# Mutating a minibinder against Cu-Zn superoxide dismutase

The target is Cu-Zn superoxide dismutase: MVNALVLLKGAVSGLIMFSQEYGIAGTNISGKISGLAPGKHGFHIHESGNITAGCTGAGSHYNPFNLTHGSPADTNRHVGDLGNILADSNGVALFNFTDPLVALAGRYSVVGRAVVIHADEDDLGKGGFTDSLTTGHAGGRVACGVISVVRPN

The starting minibinder is: SEERIRELRFGLSNLEDMAEMFERFIENAKKKGAEKSPEGRKQLKKARKQYNNVIAVAEERKRLLAEAAQ

Structure prediction before any mutation:
Amino acid sequence: MVNALVLLKGAVSGLIMFSQEYGIAGTNISGKISGLAPGKHGFHIHESGNITAGCTGAGSHYNPFNLTHGSPADTNRHVGDLGNILADSNGVALFNFTDPLVALAGRYSVVGRAVVIHADEDDLGKGGFTDSLTTGHAGGRVACGVISVVRPN
Amino acid sequence: SEERIRELRFGLSNLEDMAEMFERFIENAKKKGAEKSPEGRKQLKKARKQYNNVIAVAEERKRLLAEAAQ
């Protein structure tokens, strides 16, 4: 089992856990994030973990297959396209899902890259805006954190 | 043209890697008994659809590469 962790600090804060069986495709992604405006927020893995100057340093969605932005259920998607998380009326998002393309080892590993939480809902490539097929029209970046390997017990 | 051939080959390599990831996901989920639960069957149906779509795009690119080599 390979585990990785993202710690989000600040007004939007929380913990995200990545868990994958070694050498087996499919990664479980779960977390609890607080401080969000109620509603849906774009939830993406970005290509760069260099967020030392802020979340813009994370760059674009992680897109090793050179496809357009979509939902996790689409064939045309970035590897980093993980859809939306839903914050309740208290500003808390809880999520737990498995993604077939996110990997914690090998050529397409997301370890050392960054998770970015967006201000607005990801339109999943379907909103008809010029940036629907690149960013999902999800707005600014309200939190980000580096995906770091957790030492096995 | 040679530029088109290079673009088709690059895209095909990426699609083949992606297809392999879906294929391995499907096989491993089946080994873990995903077909025995409603949740697992939904997961497999979604992944199989994604896999089939990637294969269809990859096969079309192979056809275009064969035409470009004539």

All structures and effects on binding described here come from computation, not from measurement.

## Round 1: F10M and D17F

Together, F10M and D17F in the binder's first helix are predicted to be deleterious. In the starting design, F10 only grazes target N66, while D17 forms a salt bridge with target R107 and a hydrogen bond with target Y108. The variant cannot be placed reliably on the target, so its contacts are unknown. Losing the aspartate's polar interactions is a plausible cost, but the two mutations are not separated here.

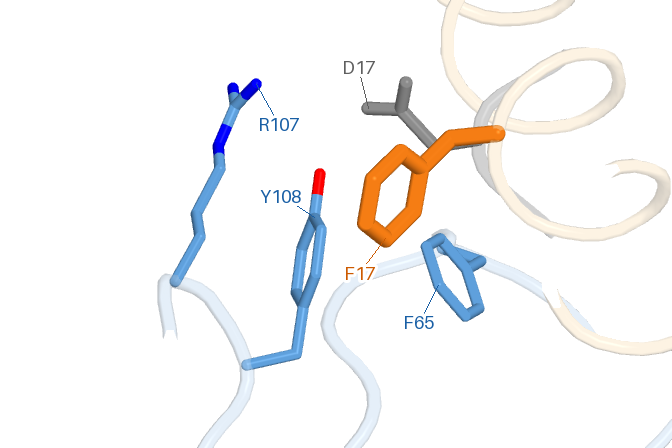
Close-up of D17F, with the old side chain in gray, the new one in orange, and target F65, R107 and Y108 in blue. Only one of the repeated predictions is pictured each time, with dashes for its possible hydrogen bonds; the text counts only contacts that most of the models share.

## Round 2: D17Q

With D17Q alone, the binder is predicted to bind more weakly than the starting design. Glutamine can still form hydrogen bonds, but it is longer than aspartate and has no negative charge to pair with target R107. The modelled complex is uncertain, so the value of that charge is an inference from chemistry.

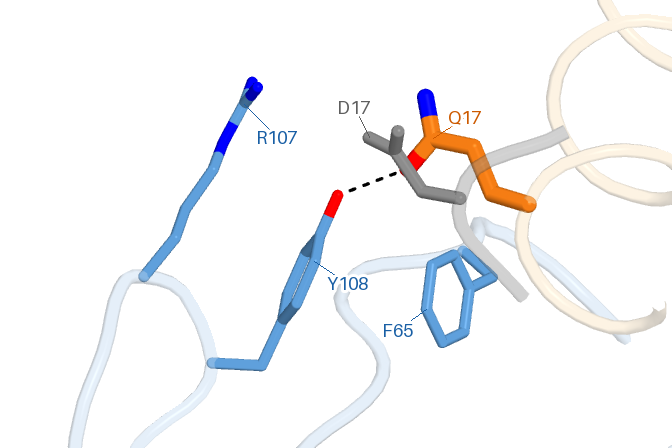
D17Q beside target F65, R107 and Y108.

## Round 3: M18L and Q50H

Combining M18L and Q50H is predicted to be strongly deleterious. Binder M18, in the first helix, rests against the hydrophobic target residues F65, L67 and L101. Binder Q50, in the second, hydrogen-bonds to the backbone of target loop residues P72, A73 and D74. Two separate parts of the interface thus change at once, and no dependable structure shows how either responds.

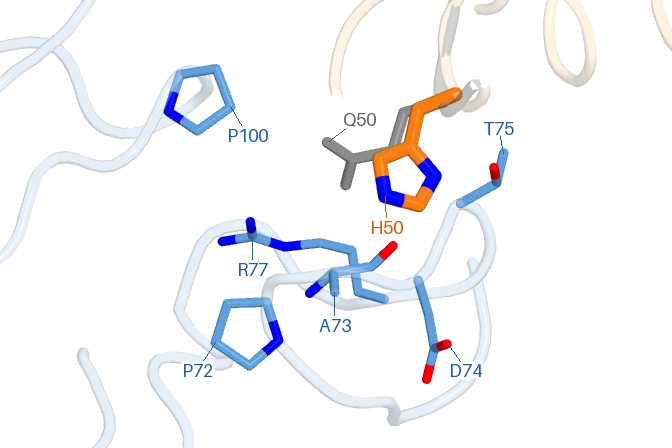
Q50H near target P72 to T75, with the variant overlaid on the earlier design's pose.

## Round 4: Q50H

On its own, Q50H is predicted to weaken binding, and the starting design remains the running best. The variant's placement is unclear, but a rigid imidazole ring probably cannot reproduce the hydrogen bonds from glutamine's amide to the target backbone. The penalty is smaller than in round 3, suggesting that branched leucine at binder position 18 adds a cost, at least alongside H50.

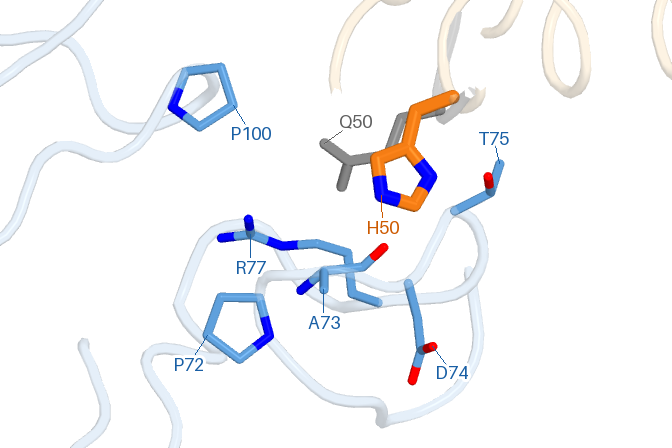
Q50H superimposed on the earlier design's pose, with target P72 to T75, R77 and P100.

## Round 5: V57K

The V57K variant is predicted to bind much more tightly. Valine at this position in the second helix makes no lasting contact with the target. Lysine lies against target T75 and hydrogen-bonds to target N76. Its length likely explains the gain, since a flexible hydrocarbon chain can span the gap and bring a polar tip to a polar loop. V57K is carried forward in the new running best.

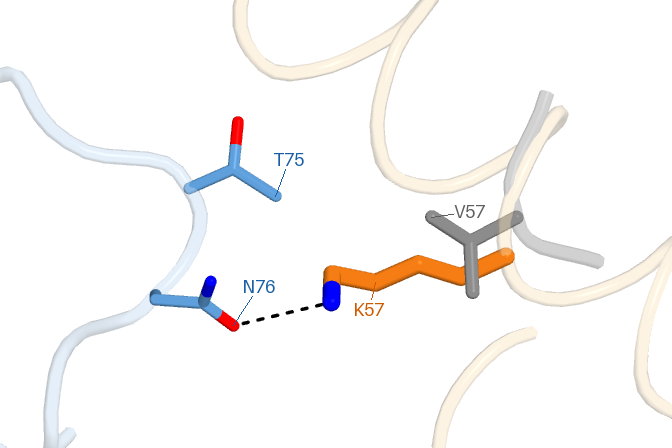
V57K with target T75 and N76.

## Round 6: D17M and F22V

Adding D17M and F22V gives a design predicted to bind much more weakly than the running best. Methionine cannot replace the salt bridge from binder D17 to target R107. Binder F22, also in the first helix, sits against target P100 and L101, and valine offers far less surface to cover them. Either loss could matter, and the variant has no trustworthy bound structure to consult.

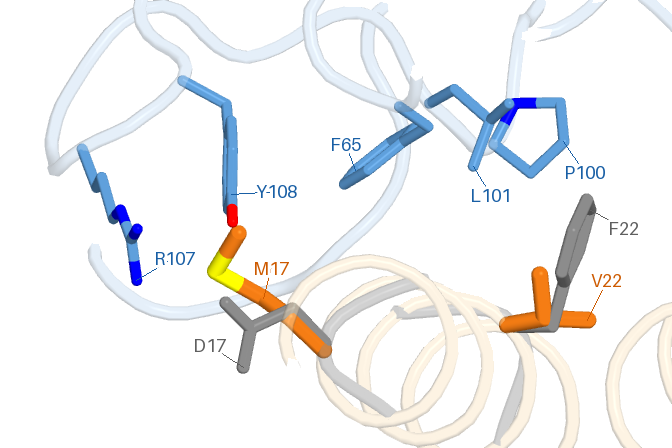
D17M and F22V laid onto the earlier design's pose, with target F65, P100, L101, R107 and Y108.

## Round 7: F25M

F25M is predicted to be strongly deleterious. From the first helix, the ring of binder F25 spans two stretches of the target, meeting A25 and G26 in one and T98 and P100 in the other. Methionine's contacts cannot be assigned with confidence. Because it is also hydrophobic, the result suggests that this site favors a broad, flat ring over a flexible chain.

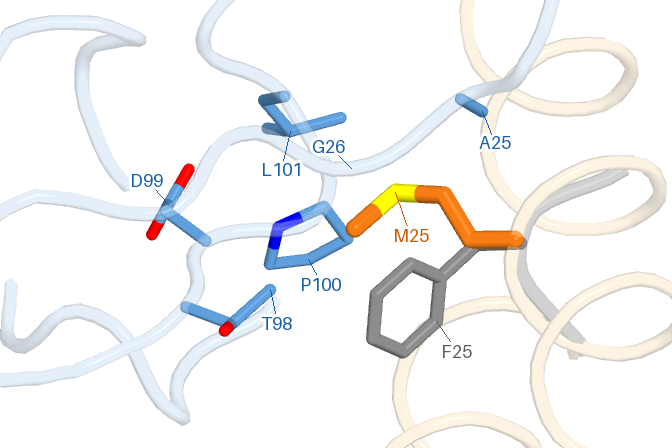
F25M on the earlier design's pose, among target A25, G26 and T98 to L101.

## Round 8: N53Y

With N53Y, predicted binding is much weaker. Binder N53 both touches and hydrogen-bonds to target T75, whereas tyrosine keeps the contact without the bond. One turn along the second helix, binder K57 also loses its interactions with target T75 and N76. The bulky ring appears to crowd out its neighbor, which shows why contacts beyond the mutated position deserve a check.

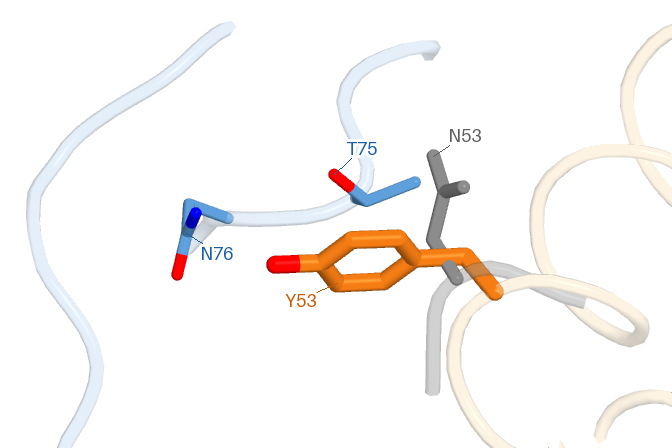
N53Y next to target T75 and N76.

## Round 9: F22N

The F22N variant is predicted to bind far more weakly. A small polar amide replaces the aromatic ring that covers target P100 and L101, and no reliable binding arrangement emerges. Those nonpolar side chains offer asparagine no hydrogen-bonding partner. A need for hydrophobic bulk at binder position 22 would fit both this result and round 6.

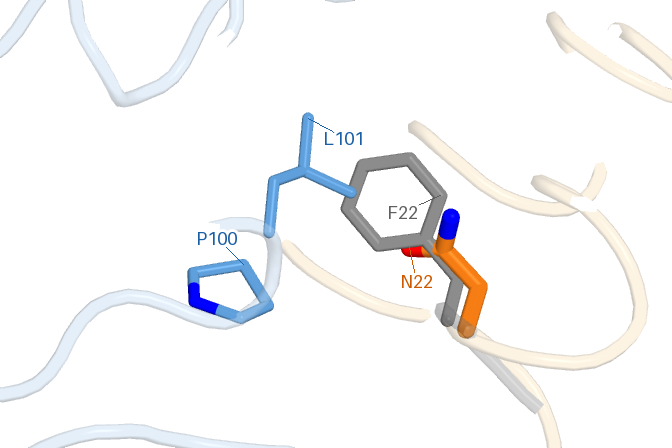
F22N overlaid on the earlier design's pose, with target P100 and L101.

## Round 10: D17V and M18I

The pair D17V and M18I is predicted to be deleterious. Binder V17 makes nonpolar contact with target F65 and Y108, but gives up the salt bridge to R107 and the hydrogen bond to Y108. Binder I18 still meets target F65, yet falls short of L67 and L101, which methionine reaches. Binder M21 gains contact with target Y108. The new packing apparently does not repay the losses, though neither mutation can be blamed individually.

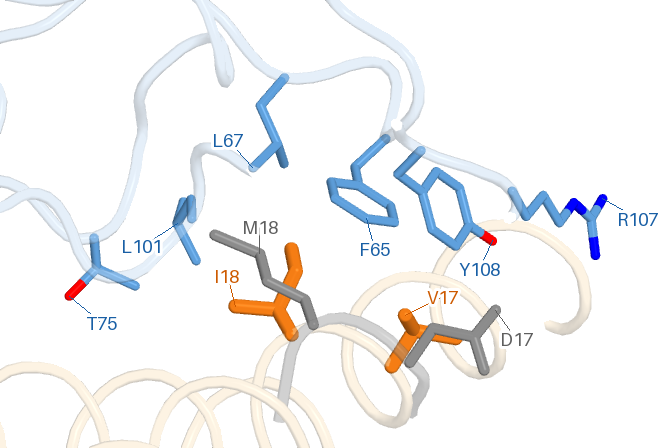
M18I and D17V with target F65, L67, L101, R107 and Y108.

## Round 11: N14D and M18K

Introducing N14D with M18K is predicted to weaken binding greatly. Both original residues lean on target F65 from the first helix, and binder M18 extends to target L67 and L101 as well. The variant's position on the target is unresolved. A likely difficulty is that charged groups must shed water to enter this hydrophobic patch, although the share of each mutation is unknown.

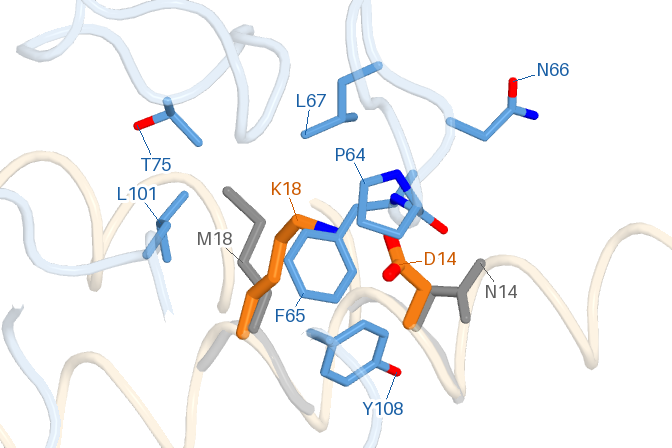
M18K and N14D placed on the earlier design's pose, near target P64 to L67, L101 and Y108.

## Round 12: Q50M

Q50M is predicted to be strongly deleterious. In the running best, binder Q50 nestles against target A73 and D74 and hydrogen-bonds to the backbone of P72 and D74. Methionine is similar in length but cannot donate a hydrogen bond. Although its modelled placement is unreliable, the comparison points to the amide as the important feature of glutamine.

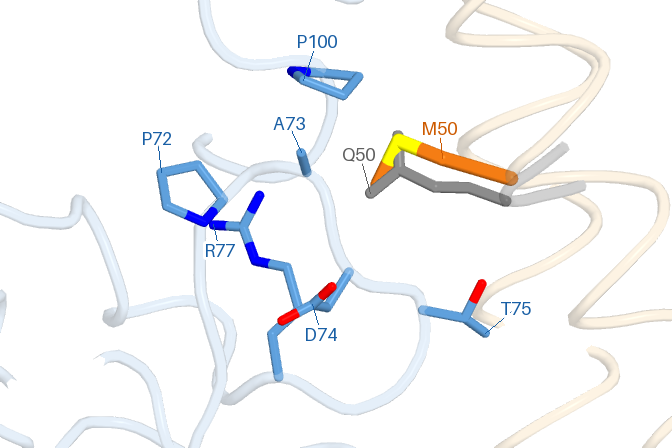
Q50M with target P72 to T75, R77 and P100.

## Round 13: F10Y and K57Y

The variant carrying F10Y and K57Y is predicted to bind more weakly. Binder F10 has no persistent contact in the running best, and Y10 merely brushes target P64 and N66. Binder Y57, like lysine, lies against target T75 and hydrogen-bonds to N76. These contacts do not explain the decline or reveal which tyrosine causes it.

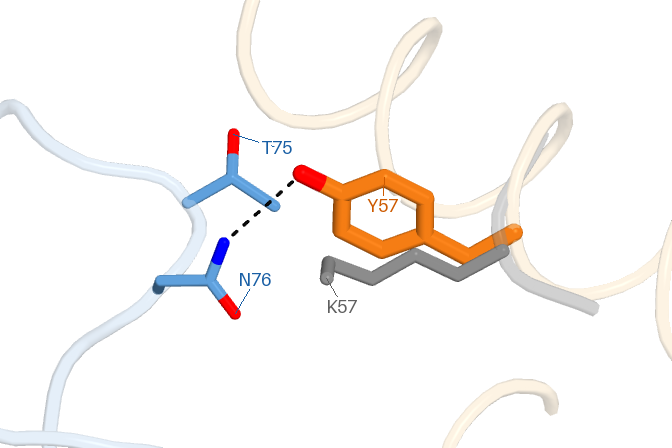
K57Y beside target T75 and N76.

## Round 14: R24Q and K31R

Together, R24Q and K31R are predicted to be beneficial. Both lie in the first helix, at the edge of the interface. Binder R24 skims target A25, and Q24 skims both G23 and A25. Binder R31 lightly touches target I24, where K31 has no stable contact. Meanwhile, binder K57 loses its hydrogen bond to target N76. The contacts offer no clear reason for the gain, and both mutations enter the running best as a pair.

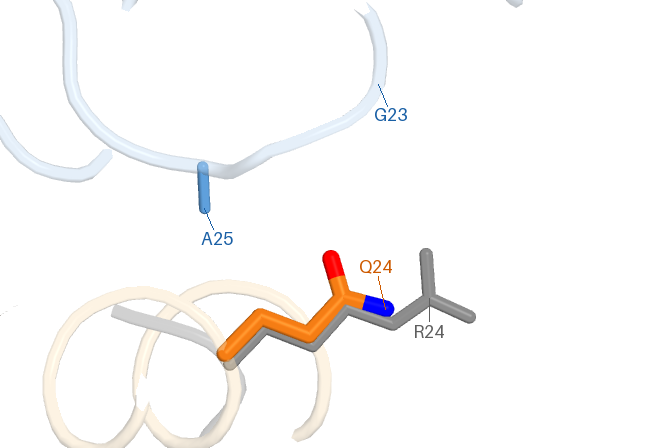
R24Q with target G23 and A25.

## Round 15: N14L

With N14L, the binder is predicted to bind more tightly. In the running best, binder N14 touches target F65 and hydrogen-bonds to its backbone. Leucine gives up that bond but stays against F65, whose aromatic ring plausibly prefers a nonpolar neighbor. The hydrogen bond from binder K57 to target N76 also returns and may contribute. N14L joins the running best.

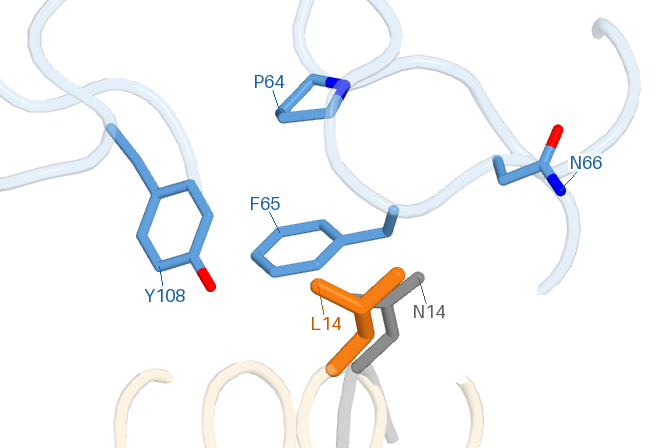
N14L near target P64, F65, N66 and Y108.

## Round 16: Q50D

Q50D is predicted to make binding much weaker. The shorter aspartate touches and hydrogen-bonds to target T75, in place of glutamine's bonds to the backbone of P72, A73 and D74. A carboxylate cannot donate to backbone carbonyls, which may explain the switch. Binder F25 also parts from target T98, and binder K57 from target T75, suggesting a wider shift in the fit.

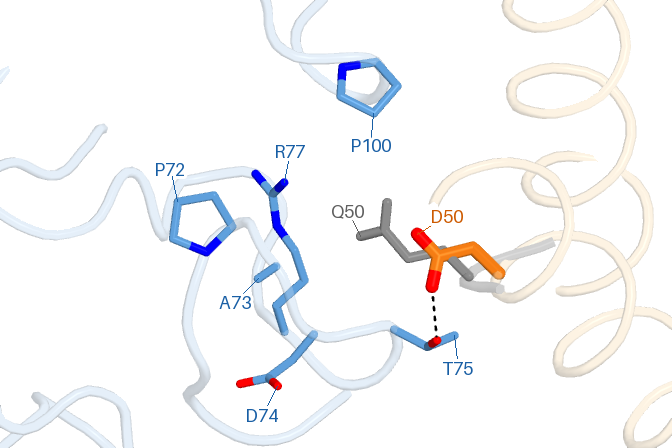
Q50D alongside target P72 to T75, R77 and P100.

## Round 17: K57L

The K57L mutation is predicted to be strongly deleterious. Lysine rests along target T75 and hydrogen-bonds to N76, whereas leucine scarcely reaches T75 and has no polar group to offer. The side chain that suits binder position 14 seems too short and too nonpolar for this part of the target.

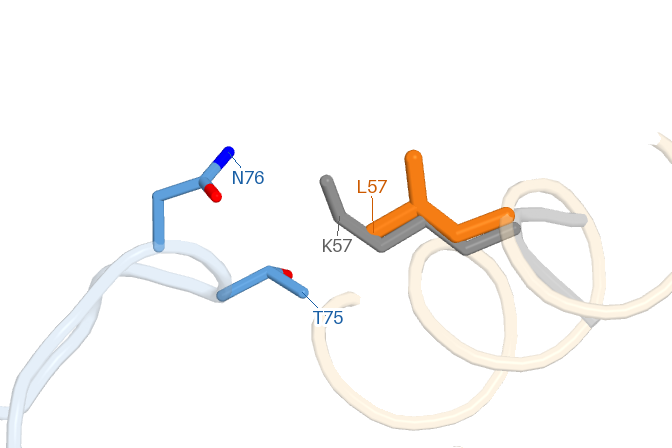
K57L with target T75 and N76.

## Round 18: K57I

With K57I, the design is also predicted to bind much more weakly. Isoleucine makes only glancing contact with target T75, and the bond to N76 is gone. Valine, leucine and isoleucine all fare poorly against lysine at binder position 57, supporting the inference that this site calls for reach and a polar end.

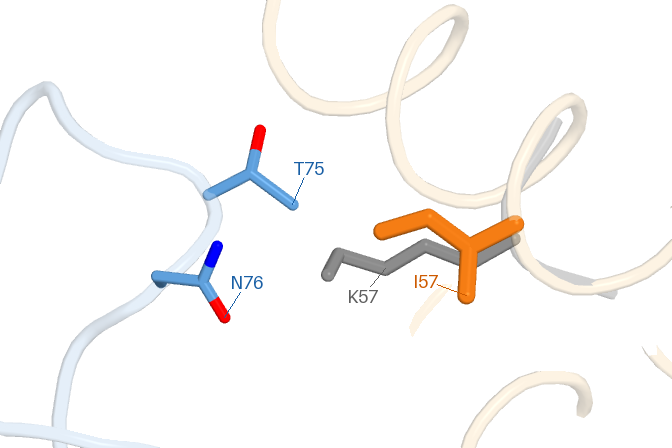
K57I next to target T75 and N76.

## Round 19: Q50V

Q50V is predicted to be strongly deleterious, leaving the running best unchanged. Valine settles against target T75 but loses glutamine's interactions with P72, A73 and D74. As with aspartate, contact with T75 appears to be a poor substitute for hydrogen bonds to the loop's backbone.

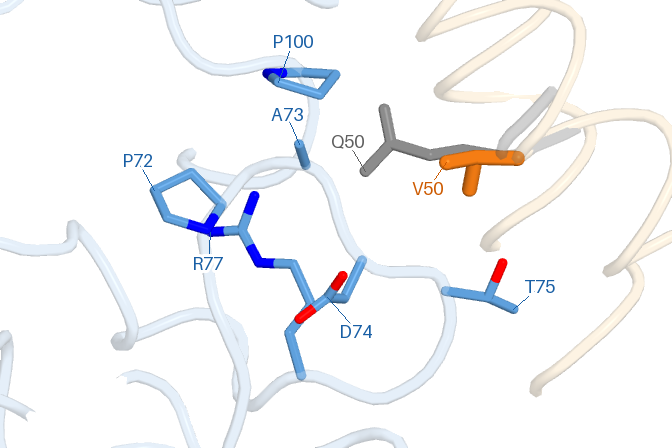
Q50V among target P72 to T75, R77 and P100.

## The final design and what the target wants

The best design overall comes from round 15. It carries N14L, R24Q, K31R and V57K, has a confidently modelled interface, and is predicted to bind much more tightly than the starting design.

Its sequence is: SEERIRELRFGLSLLEDMAEMFEQFIENAKRKGAEKSPEGRKQLKKARKQYNNVIAKAEERKRLLAEAAQ

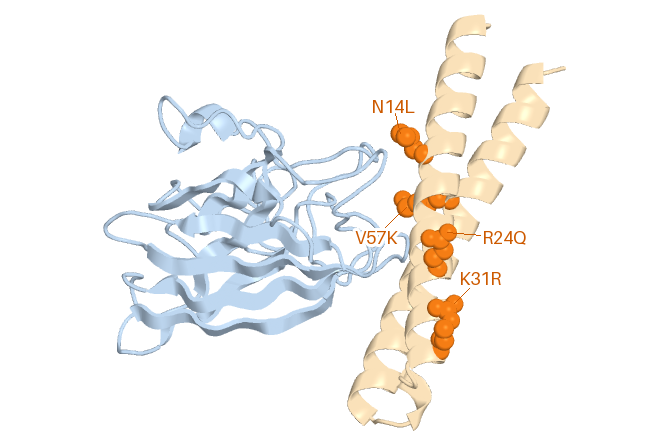
The whole final complex, with the target in pale blue, the binder in pale orange, and side chains that differ from the start as orange spheres.

The target presents a surface made mostly of loops. Along the binder's first helix, the predictions favor a hydrophobic face: leucine at 14 against target F65, a long, unbranched methionine at 18 reaching target F65, L67 and L101, and aromatic rings at 22 and 25 around target P100. Beside this face they favor aspartate at 17, paired with target R107 and Y108. The evidence for M18 comes only from combined mutations, as does that for the peripheral Q24 and R31. Binder M21, N28 and K32 also contact the target, the last through a salt bridge to target E21, but alternatives to them are untested.

Along the second helix, the predictions favor polar side chains of suitable length. Glutamine at 50 bonds to the backbone of target P72 to D74, and histidine, methionine, aspartate and valine all fall short of it. A compact asparagine at 53 bonds to target T75, and a long lysine at 57 reaches target T75 and N76.

The predictions argue against removing the charge at binder position 17, replacing the rings at 22 or 25, placing charges at 14 and 18 together, crowding 53 with a bulky ring, or putting a branched hydrophobic residue at 57.